A Nanobody at the Aromatic Loop of a Bacterial Glutaredoxin

A tyrosine, paired with a phenylalanine in a surface loop, marks the site considered here on a bacterial glutaredoxin. Nearby lie a methionine, a proline, a tryptophan and several basic residues. The binder is a nanobody, modified in successive trials that are each compared with the incumbent, the best design so far. All structures and binding effects described here are computed predictions, not measurements.

Target sequence: MPRAILEETHIHAAIRDKVAQQHHDIVAEVSAAVERNAVVVVGMGMNPMCKKARKALDAAGQAHAYLEYGNYFNTWRRRNALKMWTGWATFPMVFVKGTLVGGAQELEALLASGAFKTLLK

Starting nanobody: DVQLVESGGGSVQAGGSLRLSCAASGKTSSEYMLGWFRQAPGKEREGVAAGFRSYDEKYYADSVKGRFTVSLDNAENTVYLQMNSLKPEDTALYYCAAIFLDENGGKDYDDPYYWGQGTQVTVSS

Predicted complex (target, then binder):
């Protein structure tokens, strides 16, 4: 069953454009990076799990793009747009061949099991 | 469940120093980020300095780098802010804050969950 998303017909017309365009630039930037790169890590500064994910990819010899948006001191609203878009509530967000695989824990599990290489094909 | 109590605020001449402390008490998780935020009159609250209880890295706003030092005493659940070379622009209400981290580094990671009541710092020229 797909995750619940409030349908546009249930958003009042007066706010529909505002909702659709809220921080759309950051979502578009991540989408473009995901199209251009086999592996993308989207993260934030000060977050040790973002560093953990990148270290795991480096140890596996896997090249990746890294997009960093703010830190604990700023840009909370911009990062929330990414969470609303993906449905993933935390950083990092790791994409493999366009598929969101989760954060650092999920990535490490895929690397340890060998399933990560299957996703690259 | 977690209470944060700041102390050490006051008035000082430009170029002077102050040391703020924030004692945390009550039920805690295995990891908090403890840090300092400030709000000057007519301005938005901004992050100043922070650190994790389990990691040595410390983080600073650009405007305070080289002048302020954050440190943590994990045994006393206390975070300190040593403020040197104070400027009138540093005048603000300073808040201690804790950011909850779960074992996955995940949910509500970005959201400061616990706040102190604040301690006033006034720097006169």
């Amino acid at each position: 069953m797909p995750r619940a998303i409030l349908e546009e017909t249930h958003i009042h017309a007066a706010i529909r454009d505002k909702v659709a365009q809220q921080h759309h630039d950051i979502v578009a930037e991540v989408s473009a990076a995901v199209e251009r790169n086999a592996v993308v890590v989207v993260g934030m500064g000060m977050n040790p799990m973002c560093k953990k994910a990148r270290k795991a990819l480096d140890a596996a010899g896997q090249a990746h793009a890294y997009l960093e948006y703010g830190n604990y001191f700023n840009t909370w609203r911009r990062r929330n747009a990414l969470k609303m878009w993906t449905g993933w509530a935390t950083f990092p967000m790791v994409f493999v061949k366009g598929t969101l695989v989760g954060g650092a824990q999920e990535l490490e599990a895929l690397l340890a099991s060998g399933a990560f290489k299957t996703l690259l094909k | 469940d977690v209470q944060l109590v700041e102390s050490g605020g006051g008035s000082v001449q430009a170029g002077g120093s102050l040391r703020l402390s924030c004692a945390a008490s009550g039920k805690t998780s295995s990891e908090y980020m403890l840090g300092w935020f400030r709000q000057a009159p007519g301005k938005e609250r901004e992050g100043v300095a922070a650190g994790f209880r389990s990691y040595d890295e410390k983080y600073y706003a650009d405007s305070v780098k080289g002048r302020f030092t954050v440190s943590l005493d994990n045994a006393e659940n206390t975070v300190y802010l040593q403020m040197n070379s104070l400027k009138p622009e540093d005048t603000a209400l300073y808040y201690c804050a804790a950011i909850f981290l779960d074992e996955n580094g995940g949910k509500d990671y970005d959201d400061p969950y616990y706040w102190g009541q604040g301690t006033q710092v006034t720097v006169s020229s």

Numbering is sequential along each chain and follows no antibody scheme. At the start, binder M33 (CDR1) and I99 (CDR3) lie against target Y72, while framework F37 meets target F73 and W76. CDR2 covers target M46, P48 and K51, and binder D110 forms a salt bridge with target K83.

The first trial combines F52Y and E57S in CDR2 with N104S in CDR3, and predicted binding is essentially unchanged. The pose shifts. Binder F52 touches target M46, P48 and Y72, whereas the tyrosine keeps P48 and hydrogen-bonds to the M46 backbone. S57 gives up the salt bridge to target K51, while S104 hydrogen-bonds to target A104 and E106. Gains and losses may cancel, and the starting design remains the incumbent.

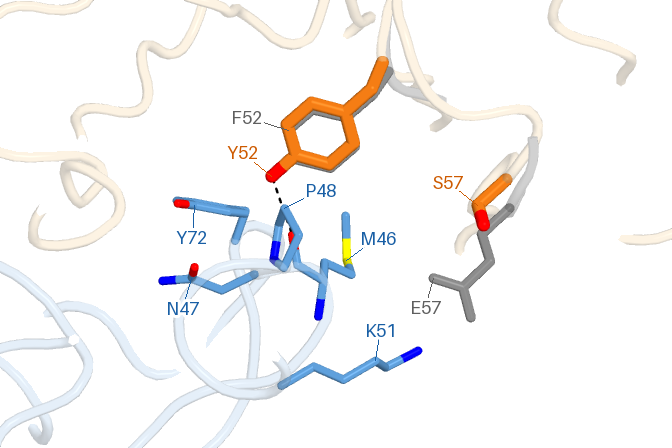
F52Y and E57S near target M46, P48, K51 and Y72, with old side chains in gray, new ones in orange and target residues in blue. The close-ups each come from a single predicted structure, whose polar contacts are dashed; some don't hold up in repeat predictions, and the text doesn't count them.

With Y59R in CDR2, the nanobody is less likely to bind, by the model. The original tyrosine rests against target M46 and hydrogen-bonds to K51, but the arginine variant cannot be placed reliably. Losing the ring and bringing a positive charge near a lysine are both plausible causes.

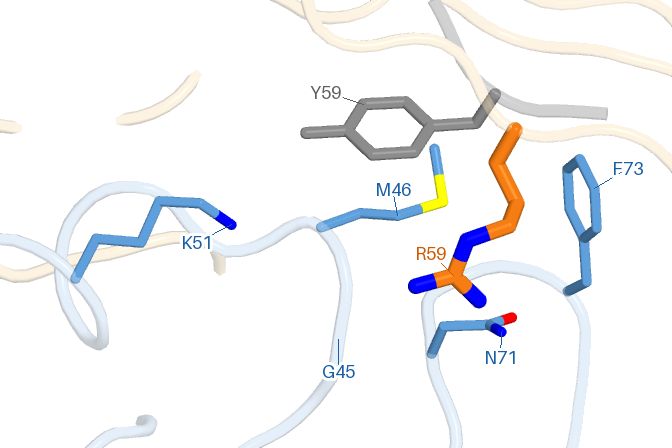
Y59R beside target M46, K51 and F73.

Pairing Y59F with Y109F in CDR3 leaves expected affinity about level. F59 keeps target M46 but lacks the hydroxyl that bonded to K51. Binder Y109 only grazes target Y72, whereas F109 lies against both Y72 and W76, and binder D108 gains salt bridges to target R79 and K83. The added contacts bring no net benefit, and neither replacement is kept.

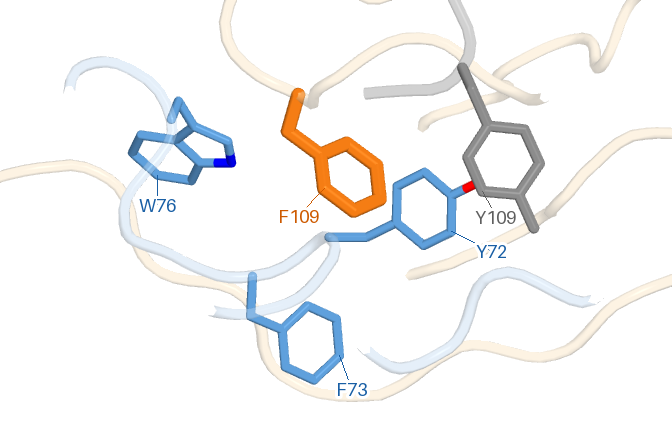
Y109F near target Y72, F73 and W76, with the old binder laid onto the new pose.

The CDR2 replacements Y55F and Y59F together yield a design about as likely to bind as the incumbent, by the model. F55 touches target P48 just as the tyrosine does. F59 retains M46 and reaches F73 while losing the bond to K51. Neither hydroxyl appears essential, and the incumbent stands.

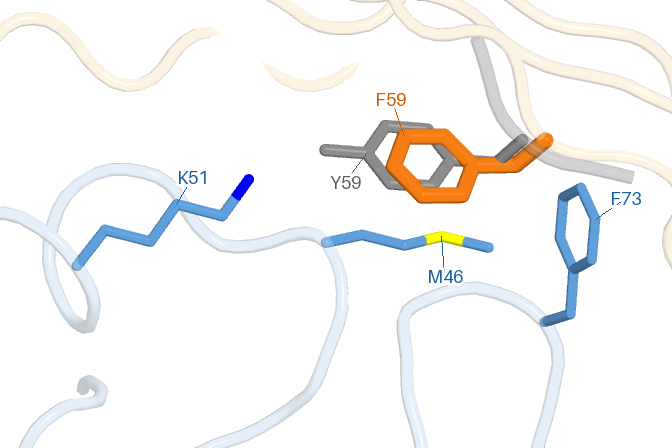
Y59F among target M46, K51 and F73.

Y55D alone is expected to make a stronger binder. The residue exchanges its contact with target P48 for a salt bridge to K51, the helix lysine already paired with binder E57. A short acidic side chain apparently suits this edge of the site better than a ring does. This design becomes the incumbent.

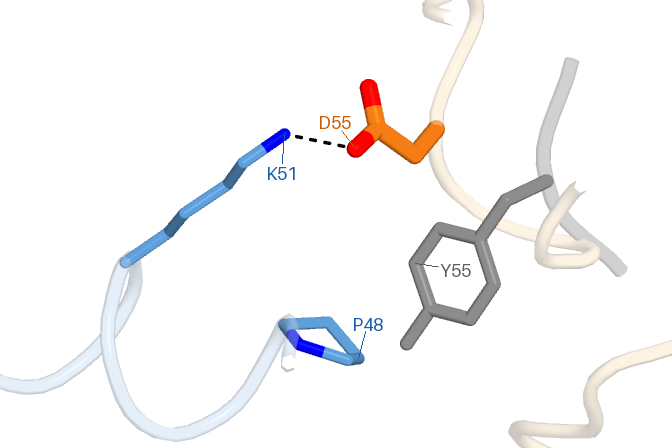
Y55D beside target P48 and K51.

The next trial joins F52Y to N104D and G106D in CDR3, and the result is far less likely to bind, by the model. In the incumbent, F52 contacts target M46, P48 and Y72, while N104 and G106 only brush the region around target T90. The variant has no dependable pose, so contacts cannot show which replacement is responsible.

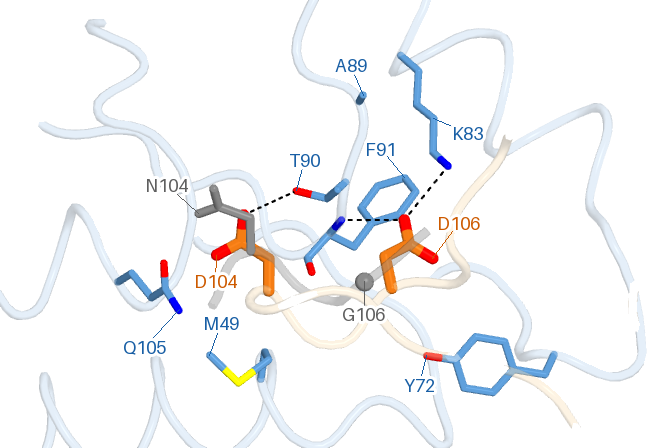
N104D and G106D near target M49, K83, T90 and Q105.

Y59F, combined with L101I and G105S in CDR3, gives a weaker predicted binder. F59 again trades the target K51 bond for contact with F73, I101 touches P48 as the leucine does, and S105 loses the glycine's faint contacts. The pose shifts: binder D110 gains contacts, but F52 leaves target M46 and the salt bridge between D55 and K51 breaks. These CDR2 losses may explain the decline, though no single replacement can be blamed.

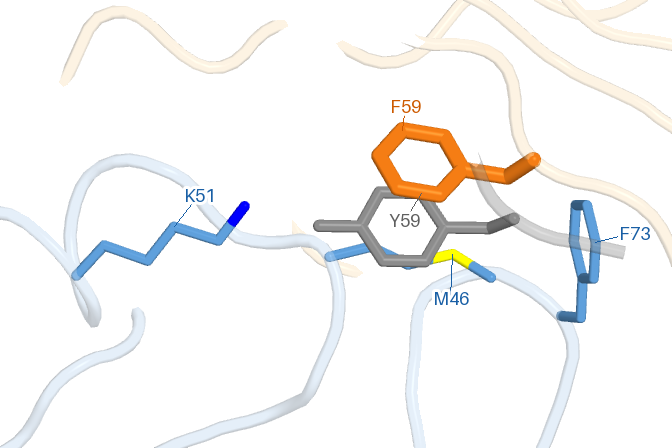
Y59F with target M46, K51 and F73.

On its own, L101F makes no appreciable difference to predicted binding. The larger ring keeps target P48 and extends to Y72, but binder E57 loses its salt bridge to K51, perhaps offsetting the gain. The incumbent still differs from the start only by Y55D.

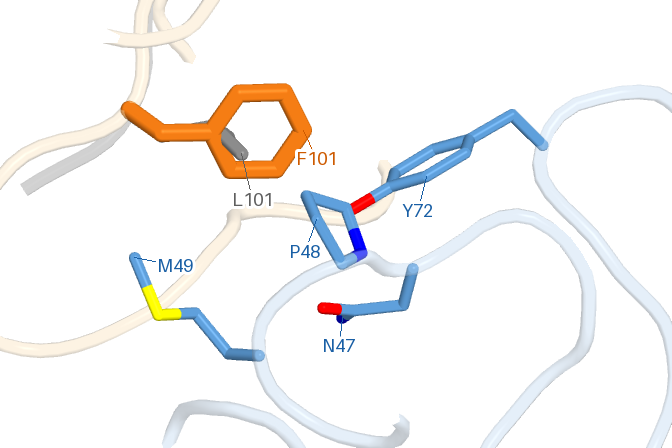
L101F near target N47, P48, M49 and Y72.

When L101F is accompanied by G106D and D108G, also in CDR3, the design is more likely to bind, by the model. F101 again spans target P48 and Y72, and D106 is only marginally in contact. Position 108 surrenders a salt bridge to target K83, and the glycine backbone instead hydrogen-bonds to N47 and F91. In the shifted pose, binder E44 pairs with target R77, Y59 reaches F73 and the Y109 backbone bonds to Y72, although E57 loses its bridge to K51. Since L101F alone is neutral, the gain seems to require at least one of its companions. All three are carried forward.

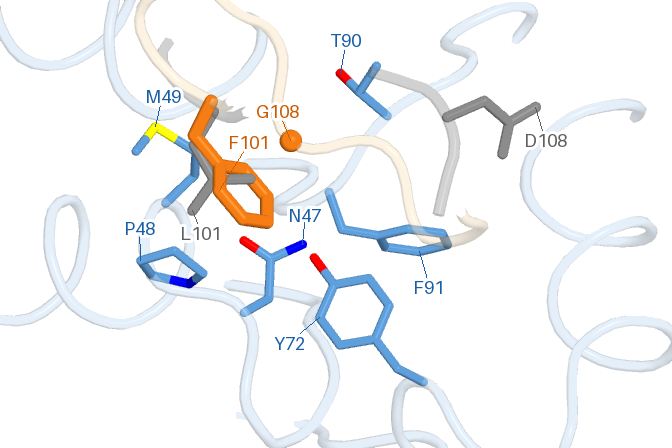
D108G and L101F near target N47, P48, Y72 and F91, with the old binder laid onto the new pose.

Tested singly on this incumbent, F52Y is expected to weaken binding. The tyrosine keeps target P48 and bonds to the M46 backbone, but loses the phenylalanine's nonpolar contacts with M46 and Y72. Binder G47 gains a backbone bond to target F73, yet E31 leaves P48, F101 leaves Y72 and D55 no longer pairs with K51. In this setting, accommodating the hydroxyl seems to disturb the neighbouring contacts.

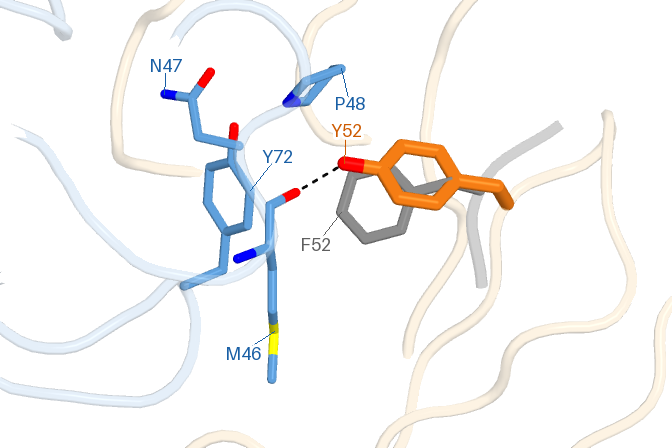
F52Y beside target M46, N47, P48 and Y72.

F52L also produces a weaker binder in the prediction. Of target M46, P48 and Y72, the leucine retains only P48. Binder M33 picks up M46, but E31 loses P48 and Y109 loses its backbone bond to Y72. Leucine is probably too small to span the surface covered by the ring, so F52 stays.

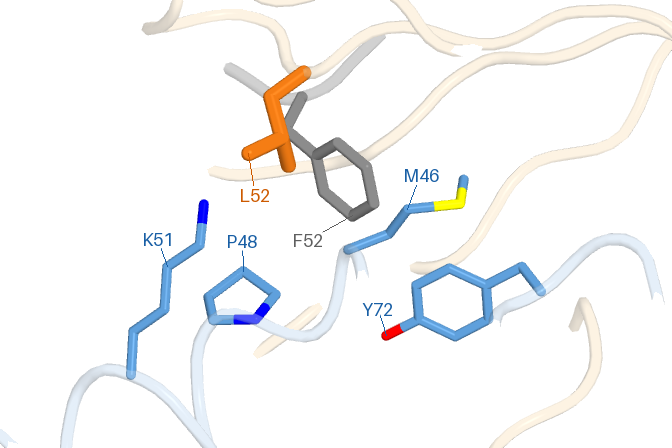
F52L among target M46, P48, K51 and Y72.

After G108A, the nanobody is expected to be a much weaker binder. The glycine's backbone bonds to target N47 and F91 disappear, leaving the alanine in only glancing contact with Y72 and T90. Binder D110 also loses target R79, although D111 gains W76. Even a methyl group may prevent the close approach or backbone conformation that this pose requires, and the glycine is retained.

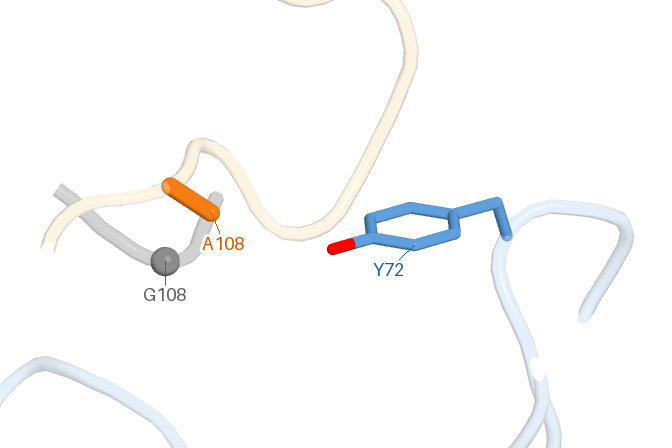
G108A near target Y72, with the old binder laid onto the new pose.

Combining M33V in CDR1 with F52Y makes the design more likely to bind, by the model. The pose shifts, with position 33 moving from target Y72 to M46 and F73, and position 52 from M46, P48 and Y72 to M46 and K51. Binder A50 and E57 also close in on M46, with E57 bonding to its backbone, while the earlier backbone bonds of G108 and Y109 are lost. Because F52Y alone is unfavorable, the smaller valine plausibly allows this rearrangement, but it is never tested singly. The pair enters the incumbent.

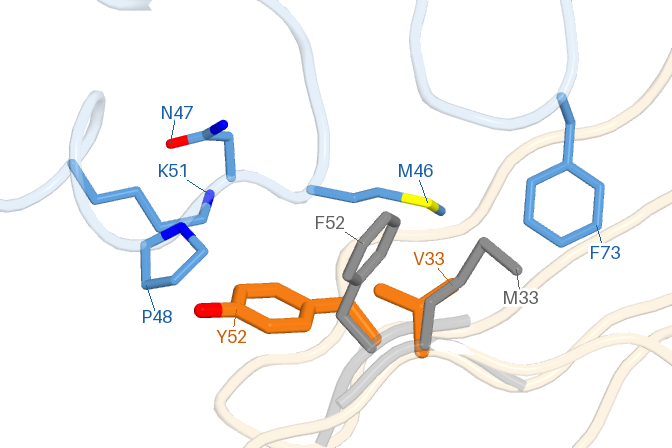
F52Y and M33V near target M46, P48, K51 and F73, with the old binder laid onto the new pose.

The reversion Y52F, together with P112S in CDR3, leaves the likelihood of binding much the same, by the model. F52 keeps target M46 and K51 and adds P48. S112 loses the proline's contacts with target Y72 and F73, while binder Y113 engages Y72 and W76, possibly compensating. Backbone bonds from G108 to target K83 and from D110 to W76 are lost. The hydroxyl at 52 appears dispensable here, but the incumbent is unchanged.

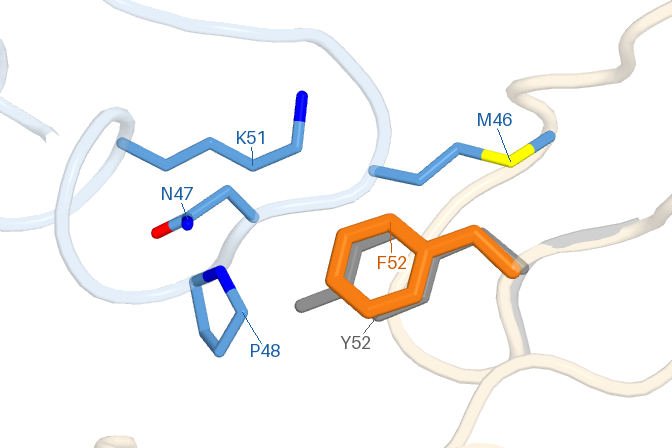
Y52F beside target M46, N47, P48 and K51.

N104D has no clear effect on expected affinity. The asparagine only skims target M49 and Q105, and the aspartate makes no persistent contact, as suits a peripheral position. Binder G108 loses its backbone bond to target K83 without evident cost, and the replacement is not adopted.

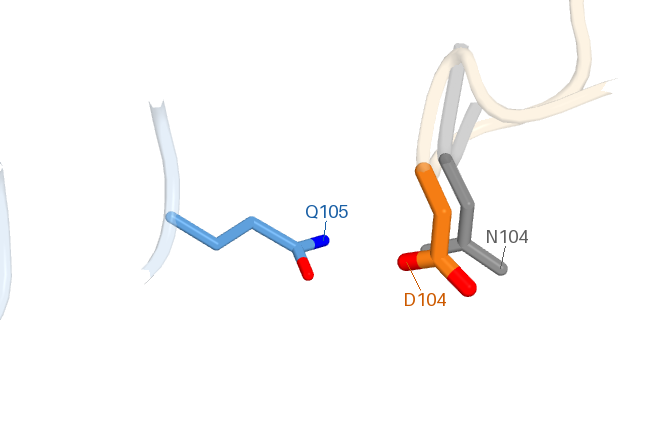
N104D near target Q105.

The best design overall carries M33V, F52Y, Y55D, L101F, G106D and D108G. It is expected to be a much stronger binder than the start, although its modelled interface is only moderately certain.

Final nanobody: DVQLVESGGGSVQAGGSLRLSCAASGKTSSEYVLGWFRQAPGKEREGVAAGYRSDDEKYYADSVKGRFTVSLDNAENTVYLQMNSLKPEDTALYYCAAIFFDENGDKGYDDPYYWGQGTQVTVSS

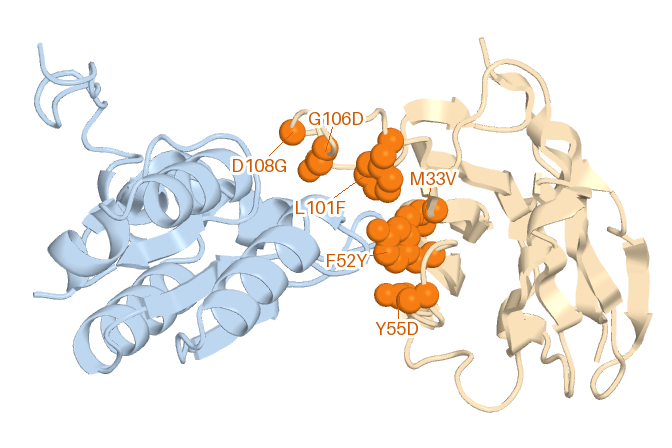
The final complex, with the target in pale blue, the binder in pale orange and side chains that differ from the start as orange spheres.

The predictions favor a nonpolar surface around target Y72 and F73, extending to M46, P48 and W76. Binder V33, F37, A50, I99, F101 and P112 supply it, along with rings at 52 and 59. At 52, phenylalanine fares better than leucine, and tyrosine appears in an improved design only alongside the small V33. At 59, tyrosine or phenylalanine can serve, whereas arginine is disfavored.

Around this core, the target's lysines are met by acidic side chains. Aspartate at binder 55, facing target K51, is the clearest single gain, and in the final model E57 shares that lysine while D110 pairs with K83. Binder D106 hydrogen-bonds to target N47 and Y72, though its own contribution is not isolated. The predictions also favor glycine at 108, where alanine is very costly in the pose tested, and discourage changes that pull CDR2 away from target M46 and K51.